The target is a redoxin family protein from Pasteurellaceae, or possibly one domain of it.

Target sequence: MMKKIISLLIMMLSLNSYAQENSHLGHIPLKDLNQNQITLDKYQGKKIYIKAWASWCSICLAGLAEIEEISQKANNDIEIITIVSPGHKGEKTTNQFIEWYKGIESDYPNITVLLDEQGDFIKL

Starting minibinder, 93 residues: QPEFKIATINVKLPPIKTEEDVERVVDKIVDKAVELKKKYGSNVAYIIFLGAGPKYNNALLKKFANLELLLLFMEKLIEKLLEHFDIVIVEIV

Backbone model:
Amino acid sequence: MMKKIISLLIMMLSLNSYAQENSHLGHIPLKDLNQNQITLDKYQGKKIYIKAWASWCSICLAGLAEIEEISQKANNDIEIITIVSPGHKGEKTTNQFIEWYKGIESDYPNITVLLDEQGDFIKL
Amino acid sequence: QPEFKIATINVKLPPIKTEEDVERVVDKIVDKAVELKKKYGSNVAYIIFLGAGPKYNNALLKKFANLELLLLFMEKLIEKLLEHFDIVIVEIV
Repeated sequence: MMKKIISLLIMMLSLNSYAQENSHLGHIPLKDLNQNQITLDKYQGKKIYIKAWASWCSICLAGLAEIEEISQKANNDIEIITIVSPGHKGEKTTNQFIEWYKGIESDYPNITVLLDEQGDFIKL
Repeated sequence: QPEFKIATINVKLPPIKTEEDVERVVDKIVDKAVELKKKYGSNVAYIIFLGAGPKYNNALLKKFANLELLLLFMEKLIEKLLEHFDIVIVEIV
């Protein structure tokens, strides 16, 4: 019985994996909410957790509270970044997103939001 | 001058009802990512949860018995992946 339960769980988990070289990940053009240009090289020497999200993604919005909590607790060794891609996959334009996010920004003072306006991050 | 090699893992989750389920599924994902690191030298883990986003009625949360278990799963997954990788990226589609 234990063996059958473990086998069923394994069959229901699907992992499809591959590896690729991406020499431009650190140079992907991103912007902060003030539209200053930023690349991931800014965080050189740190471990980085990146959460990709969208304003139309309700489960992602629910997760912002979790990101805020983790960011409050983060030490100097880990950088926690969220990325949205304005103008791509149904996301608001850059200015529309910034205006919308500023309406909720006070709830998330420790969340870093970077903007993938060019769409180079979402193409990963 | 960092070079990035990305281990991409597309994940379709089973039901996760207990903390034991969290541990087992996290370990399987991490083991696969570490396998790619050993084989290809990957320093970035890119985890994509398939069939889980708004297009699928937020099916990711529905895999878990409750929100607390989902949060535990993500915390453990990210913590363990960051032990092996410089960058961990999570996406829900």

The site includes two target strands, S14 to N22 and K47 to A52, which pair with the binder's first and third strands, and a neighbouring patch around target W56, I59 and E66. Every structure and binding verdict here comes from computation, not experiment.

Each step mutates the baseline, the best design so far. Mutated residues are the binder's, and the partners they touch are the target's.

Q: L71, in the third helix, rests against target E66. Would L71->A help or hurt the predicted interaction?

A: Help, and this becomes the baseline. Alanine hardly reaches E66, while binder I92 gains contact with target I59. Withdrawing a greasy side chain from beside a charge may let the surfaces settle together better.

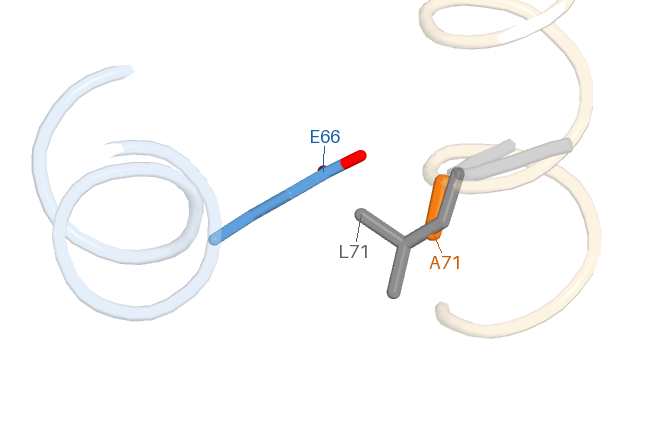
L71->A beside target E66, with the old side chain gray, the new one orange and target residues blue. Each close-up shows one of several predicted models, with close polar atoms joined by dashes; the text goes by what most predictions agree on, which may be fewer bonds.

Q: Loop residue P14 touches target M12 and L13, and third-strand I87 touches I48. Would P14->F/I87->W disrupt binding?

A: No, predicted binding looks undisturbed, and the baseline stays. F14 trades L13 for M11 and forms a backbone hydrogen bond with M12. W87 also reaches L25, L40 and Y43 and bonds to the K46 backbone. Extra contacts need not mean a better design.

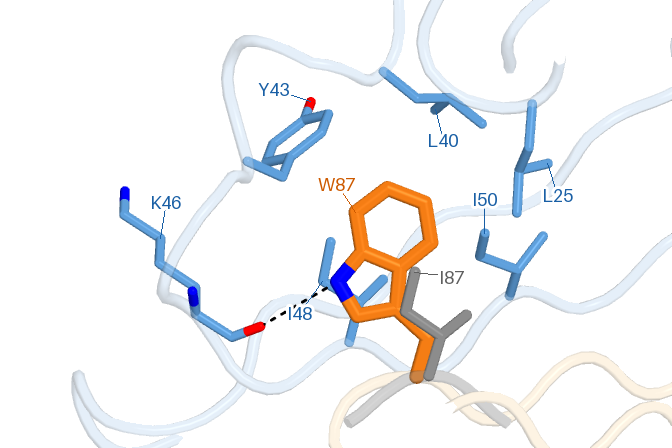
I87->W among target L25, L40, Y43, K46, I48 and I50.

Q: Second-strand V44 lies against target L25, and third-helix I78 against Y49. Where does V44->F/I78->S land relative to the baseline?

A: Far below it in predicted binding. Both residues keep their partners, so the contacts explain little. Serine may cover the Y49 ring poorly, or phenylalanine may crowd a space suited to valine.

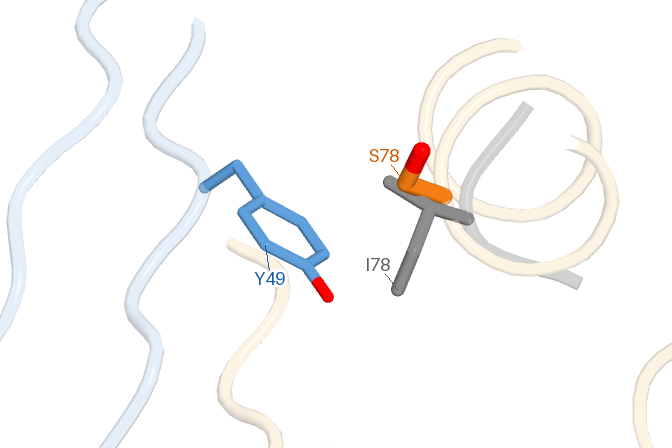
I78->S beside target Y49.

Q: First-strand I9 touches target L15, second-strand Y46 touches L124, and loop residue P54 touches W56. Does I9->L/Y46->K/P54->E still hold onto the target as well as before?

A: Yes, about as well in the model, so the baseline stands. L9 shifts to S17, K46 hydrogen-bonds to the L124 backbone, and E54 lets go of W56. The original contacts seem replaceable, unless gains and losses cancel.

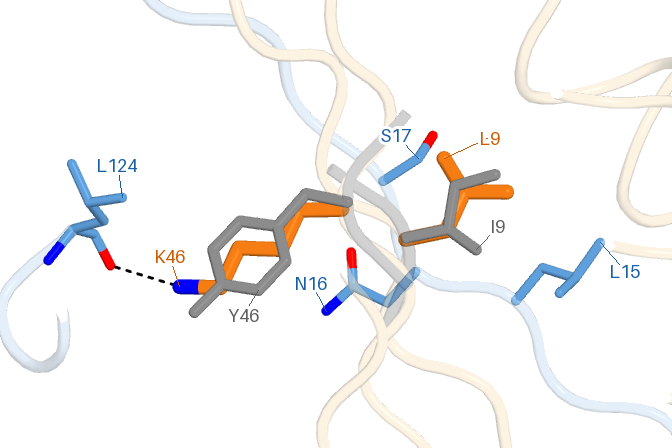
I9->L/Y46->K with target L15, N16, S17 and L124.

Q: P14 sits against target M12 and L13, and loop residue N58 hydrogen-bonds to S58. What is the net effect of P14->Y/N58->H?

A: A net loss in predicted binding. Y14 keeps both partners, adding M11 and a backbone bond with M12, but H58 only grazes S58. Since a ring at 14 is tolerated in step 2, the lost asparagine bond is the likelier cause.

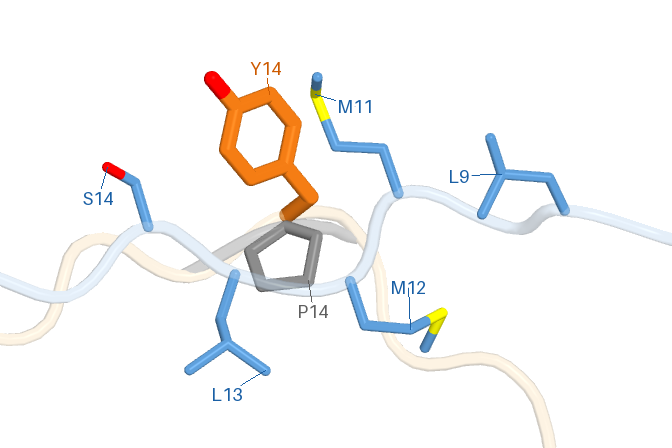
P14->Y near target L9, M11, M12, L13 and S14.

Q: Third-strand I89 nestles against target I50 and F121. Could you tell me whether I89->L improves affinity?

A: No, predicted affinity drops sharply. Leucine touches the same partners, though binder L82 loses target I78. The contacts hardly account for so large a fall. Isoleucine branches next to the backbone, which favors strands and may also fit this hydrophobic patch better.

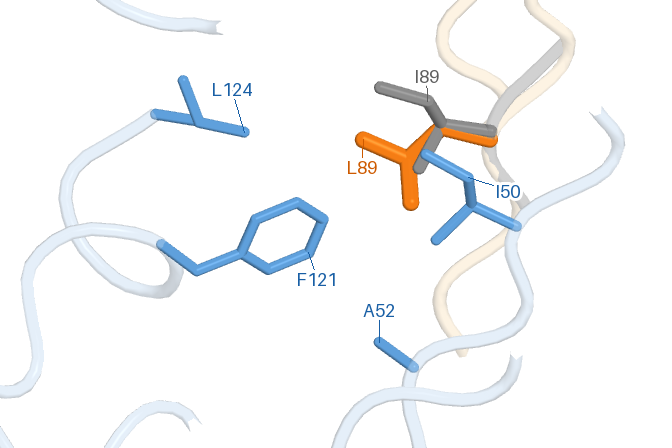
I89->L among target I50, A52, F121 and L124.

Q: First-strand V11 touches target L15, and loop residue D86 pairs its backbone with I48. Would V11->F/D86->W help or hurt?

A: Hurt, by prediction. W86 keeps the pairing and adds contacts with target G45 and K46. F11 leaves L15 for S14, and binder N10 loses a hydrogen bond to the target's N16 backbone, suggesting that the bulky ring unsettles the first strand.

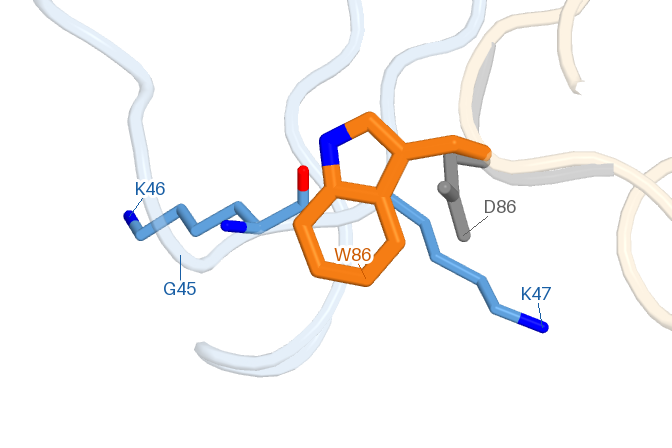
D86->W beside target G45, K46 and K47.

Q: I9 and V11 both lean on target L15, and V44 on L25. Would I9->T/V11->Y/V44->W disrupt binding?

A: Yes, modelled binding is badly disrupted, and the binder docks differently. T9 and Y11 have no lasting partners, while W44 touches L25 and hydrogen-bonds to E21. Losing the hydrophobic cover on L15, adding bulk at 44, or both could be responsible.

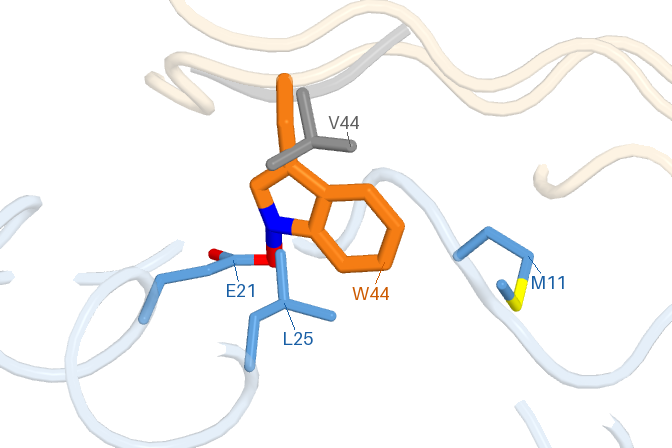
V44->W with target M11, E21 and L25, the old binder laid onto the new pose.

Q: Loop residue E3 sits against the like-charged target E21, while first-strand F4 pairs with the N22 backbone and touches L25. Where does E3->T/F4->Y land relative to the baseline?

A: Above it in the prediction, and both mutations carry forward. T3 still touches E21, and Y4 keeps its partners and adds G26. Binder T8 also gains a hydrogen bond to target Q20. Relief of charge repulsion is a plausible reason, though neither mutation is tested alone.

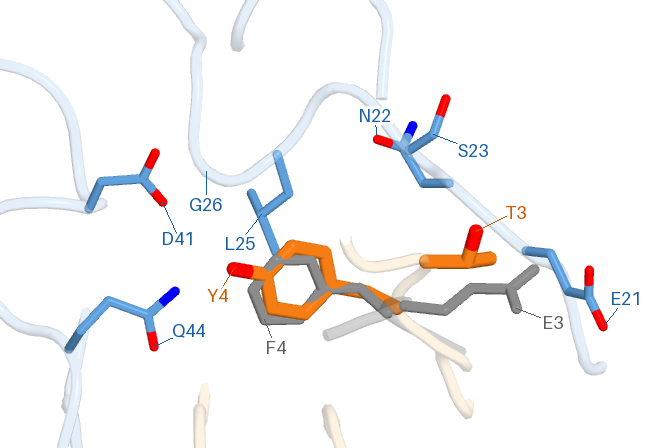
E3->T/F4->Y near target E21, N22, L25 and G26.

Q: First-strand N10 pairs with the target's N16 backbone, P14 touches M12 and L13, and loop residue F85 brushes K47. Does N10->L/P14->F/F85->D hold on as well as before?

A: No, it is predicted to hold far less well. L10 keeps the pairing and lies against N16 and Y18, D85 still brushes K47, and F14 merely skims M11. Lost packing around 14 may contribute, but P14->F is tolerated in step 2, so its companions probably matter.

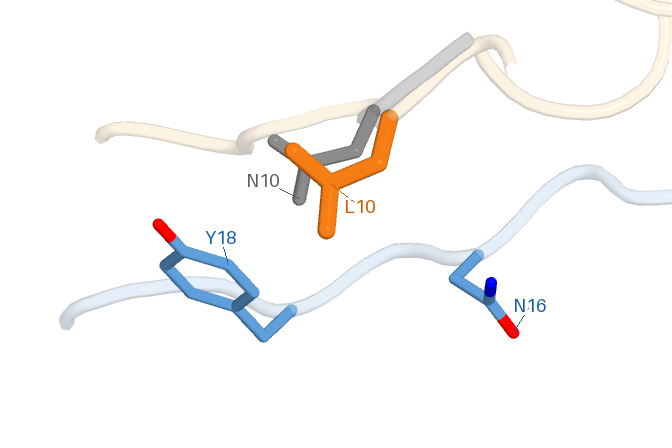
N10->L beside target N16 and Y18.

Q: P54 touches target W56, loop residue N57 hydrogen-bonds with W56 and S58, and second-helix L61 touches S58 and I59. What is the net effect of P54->E/N57->E/L61->Y?

A: A net loss in computed binding. Neither glutamate finds a stable partner, and Y61 keeps only I59. As P54->E is tolerated in step 4, suspicion falls on the lost N57 bonds or the larger ring at 61.

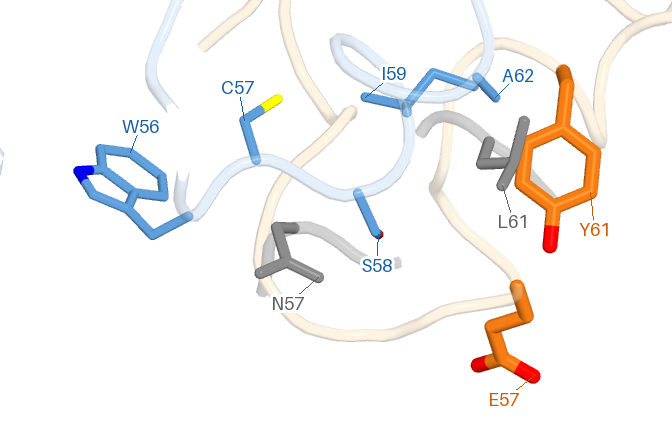
N57->E/L61->Y near target W56, C57, S58, I59 and A62.

Q: Loop residue P2 grazes target N22 and S23, Y4 pairs with N22 and covers L25 and G26, and first-helix E20 has no regular partner. Does P2->N/Y4->N/E20->M improve affinity?

A: No, predicted affinity is steady, and the baseline is kept. N2 and M20 make no lasting contact. N4 loses the ring's packing but retains the N22 backbone bond, which suggests that the ring is dispensable.

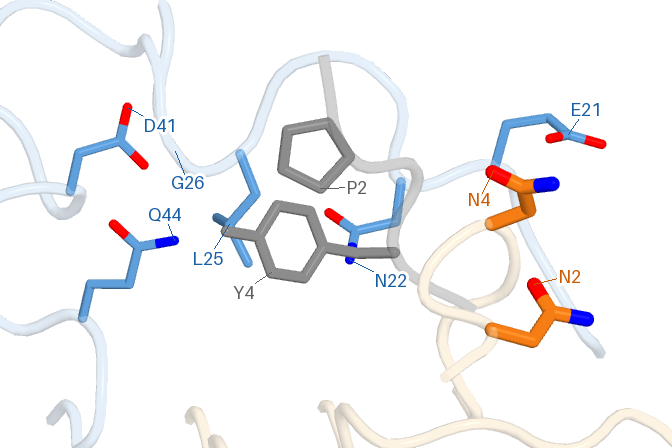
P2->N/Y4->N near target E21, N22, L25 and G26.

Q: I9 touches target L15, third-helix L70 touches I59 and A62, and I89 touches I50 and F121. Would I9->D/L70->Q/I89->L help or hurt?

A: Hurt, in the model. D9 leaves L15 to touch S17 and hydrogen-bond with S14, Q70 only brushes E66, and L89 keeps its partners. I89->L is harmful alone in step 6 and may suffice, though both polar replacements also give up hydrophobic contacts.

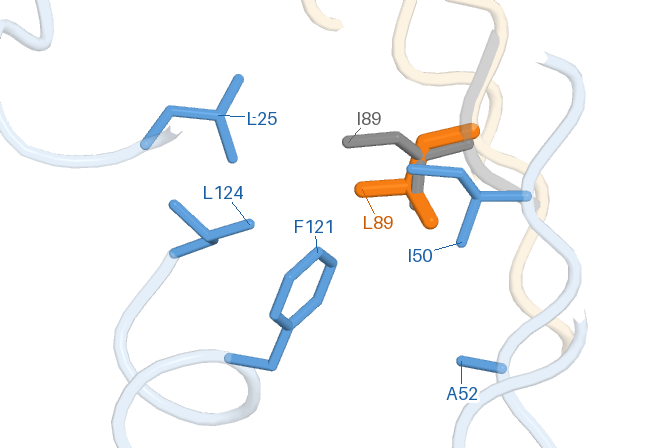
I89->L with target L25, I50, A52, F121 and L124.

Q: Third-helix L82 touches target I78 and bonds through its backbone to K47, while D86 pairs with I48. Would L82->V/D86->E disrupt binding?

A: No, predicted binding looks undisturbed, and the baseline remains. The shorter valine loses target I78, but both positions keep their backbone bonds, which probably depend little on these conservative side-chain changes.

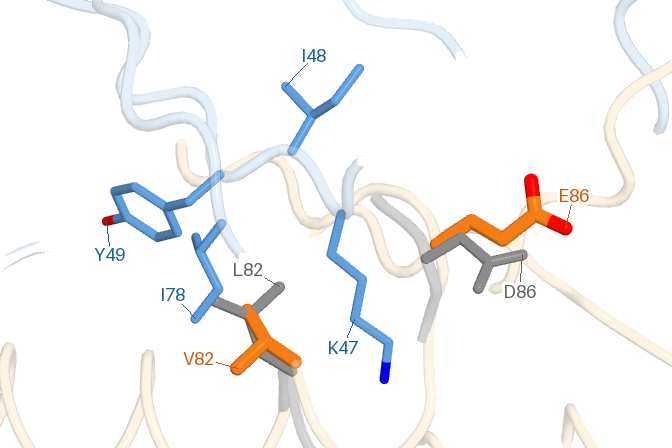
L82->V/D86->E beside target K47, I48, Y49 and I78.

Q: Y4 covers target L25 and G26, first-helix V25 touches L13, and N57 bonds with W56 and S58. Where does Y4->H/V25->L/N57->F land relative to the baseline?

A: Below it in computed binding. H4 loses G26, the new leucine adds M11, and F57 disengages from the target. Position 4 tolerates asparagine in step 12, so lost hydrogen bonding at 57 seems the better explanation, echoing step 11.

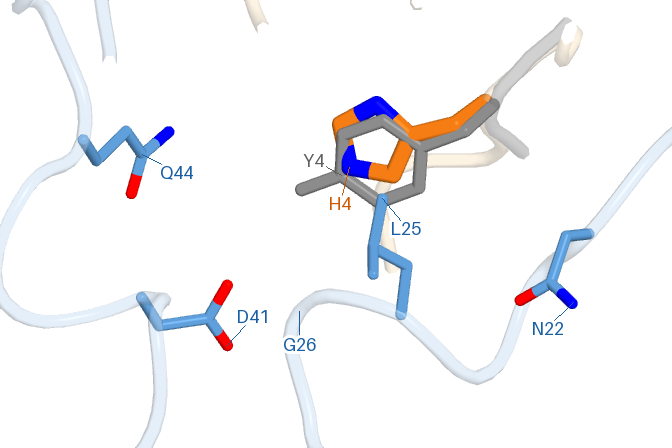
Y4->H near target N22, L25, G26, D41 and Q44.

Q: First-helix K32 touches target S17, binder I78 touches Y49, and third-strand I92 touches C57, I59 and C60. Does K32->R/I78->R/I92->F hold on as well as before?

A: Yes, and even better by prediction, making it the baseline. R32 hydrogen-bonds to S17 and the L15 backbone. R78 keeps Y49, reaches I70 and forms a salt bridge with E66, while F92 adds K51. Arginine probably suits these spots because its long stem packs while its tip finds polar partners, but no single mutation can take the credit. The gain comes despite binder N57 losing its bond to target W56.

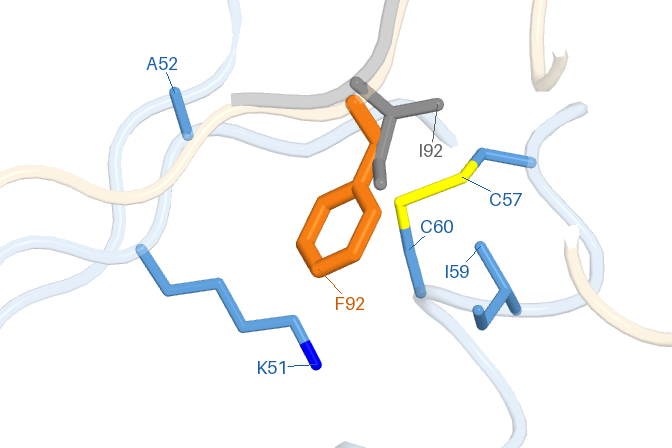
I92->F among target K51, A52, C57, I59 and C60.

That design is the best overall. It carries E3->T/F4->Y/K32->R/L71->A/I78->R/I92->F and is predicted to bind far better than the start, with a confidently modelled interface.

Final sequence: QPTYKIATINVKLPPIKTEEDVERVVDKIVDRAVELKKKYGSNVAYIIFLGAGPKYNNALLKKFANLELLALFMEKLREKLLEHFDIVIVEFV

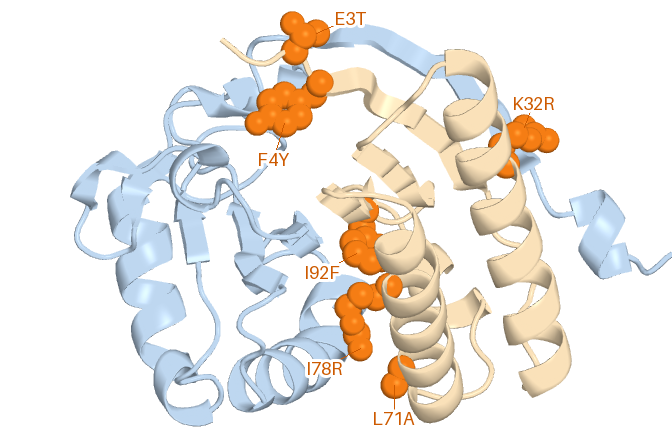
The final complex, target pale blue and binder pale orange, with side chains that differ from the start as orange spheres.

The predictions favor a binder that pairs backbones with both target strands, through binder positions 4 to 12 and 86 to 90. Along these strands they favor aliphatic residues at 9 and 11 near target L15, and above all isoleucine at 89 against target I50 and F121. Near target E66 they prefer alanine to leucine at 71. With support only from combined mutations, they also favor an uncharged residue at 3 beside target E21, arginines at 32 and 78 reaching target S17 and E66, and phenylalanine at 92 by target C57 and C60.

The clearest thing to avoid is leucine at 89. Less certainly, the predictions disfavor aromatic bulk at 11 or 44, serine at 78, and replacing the binder's loop asparagines, N57 and N58, which face target W56 and S58.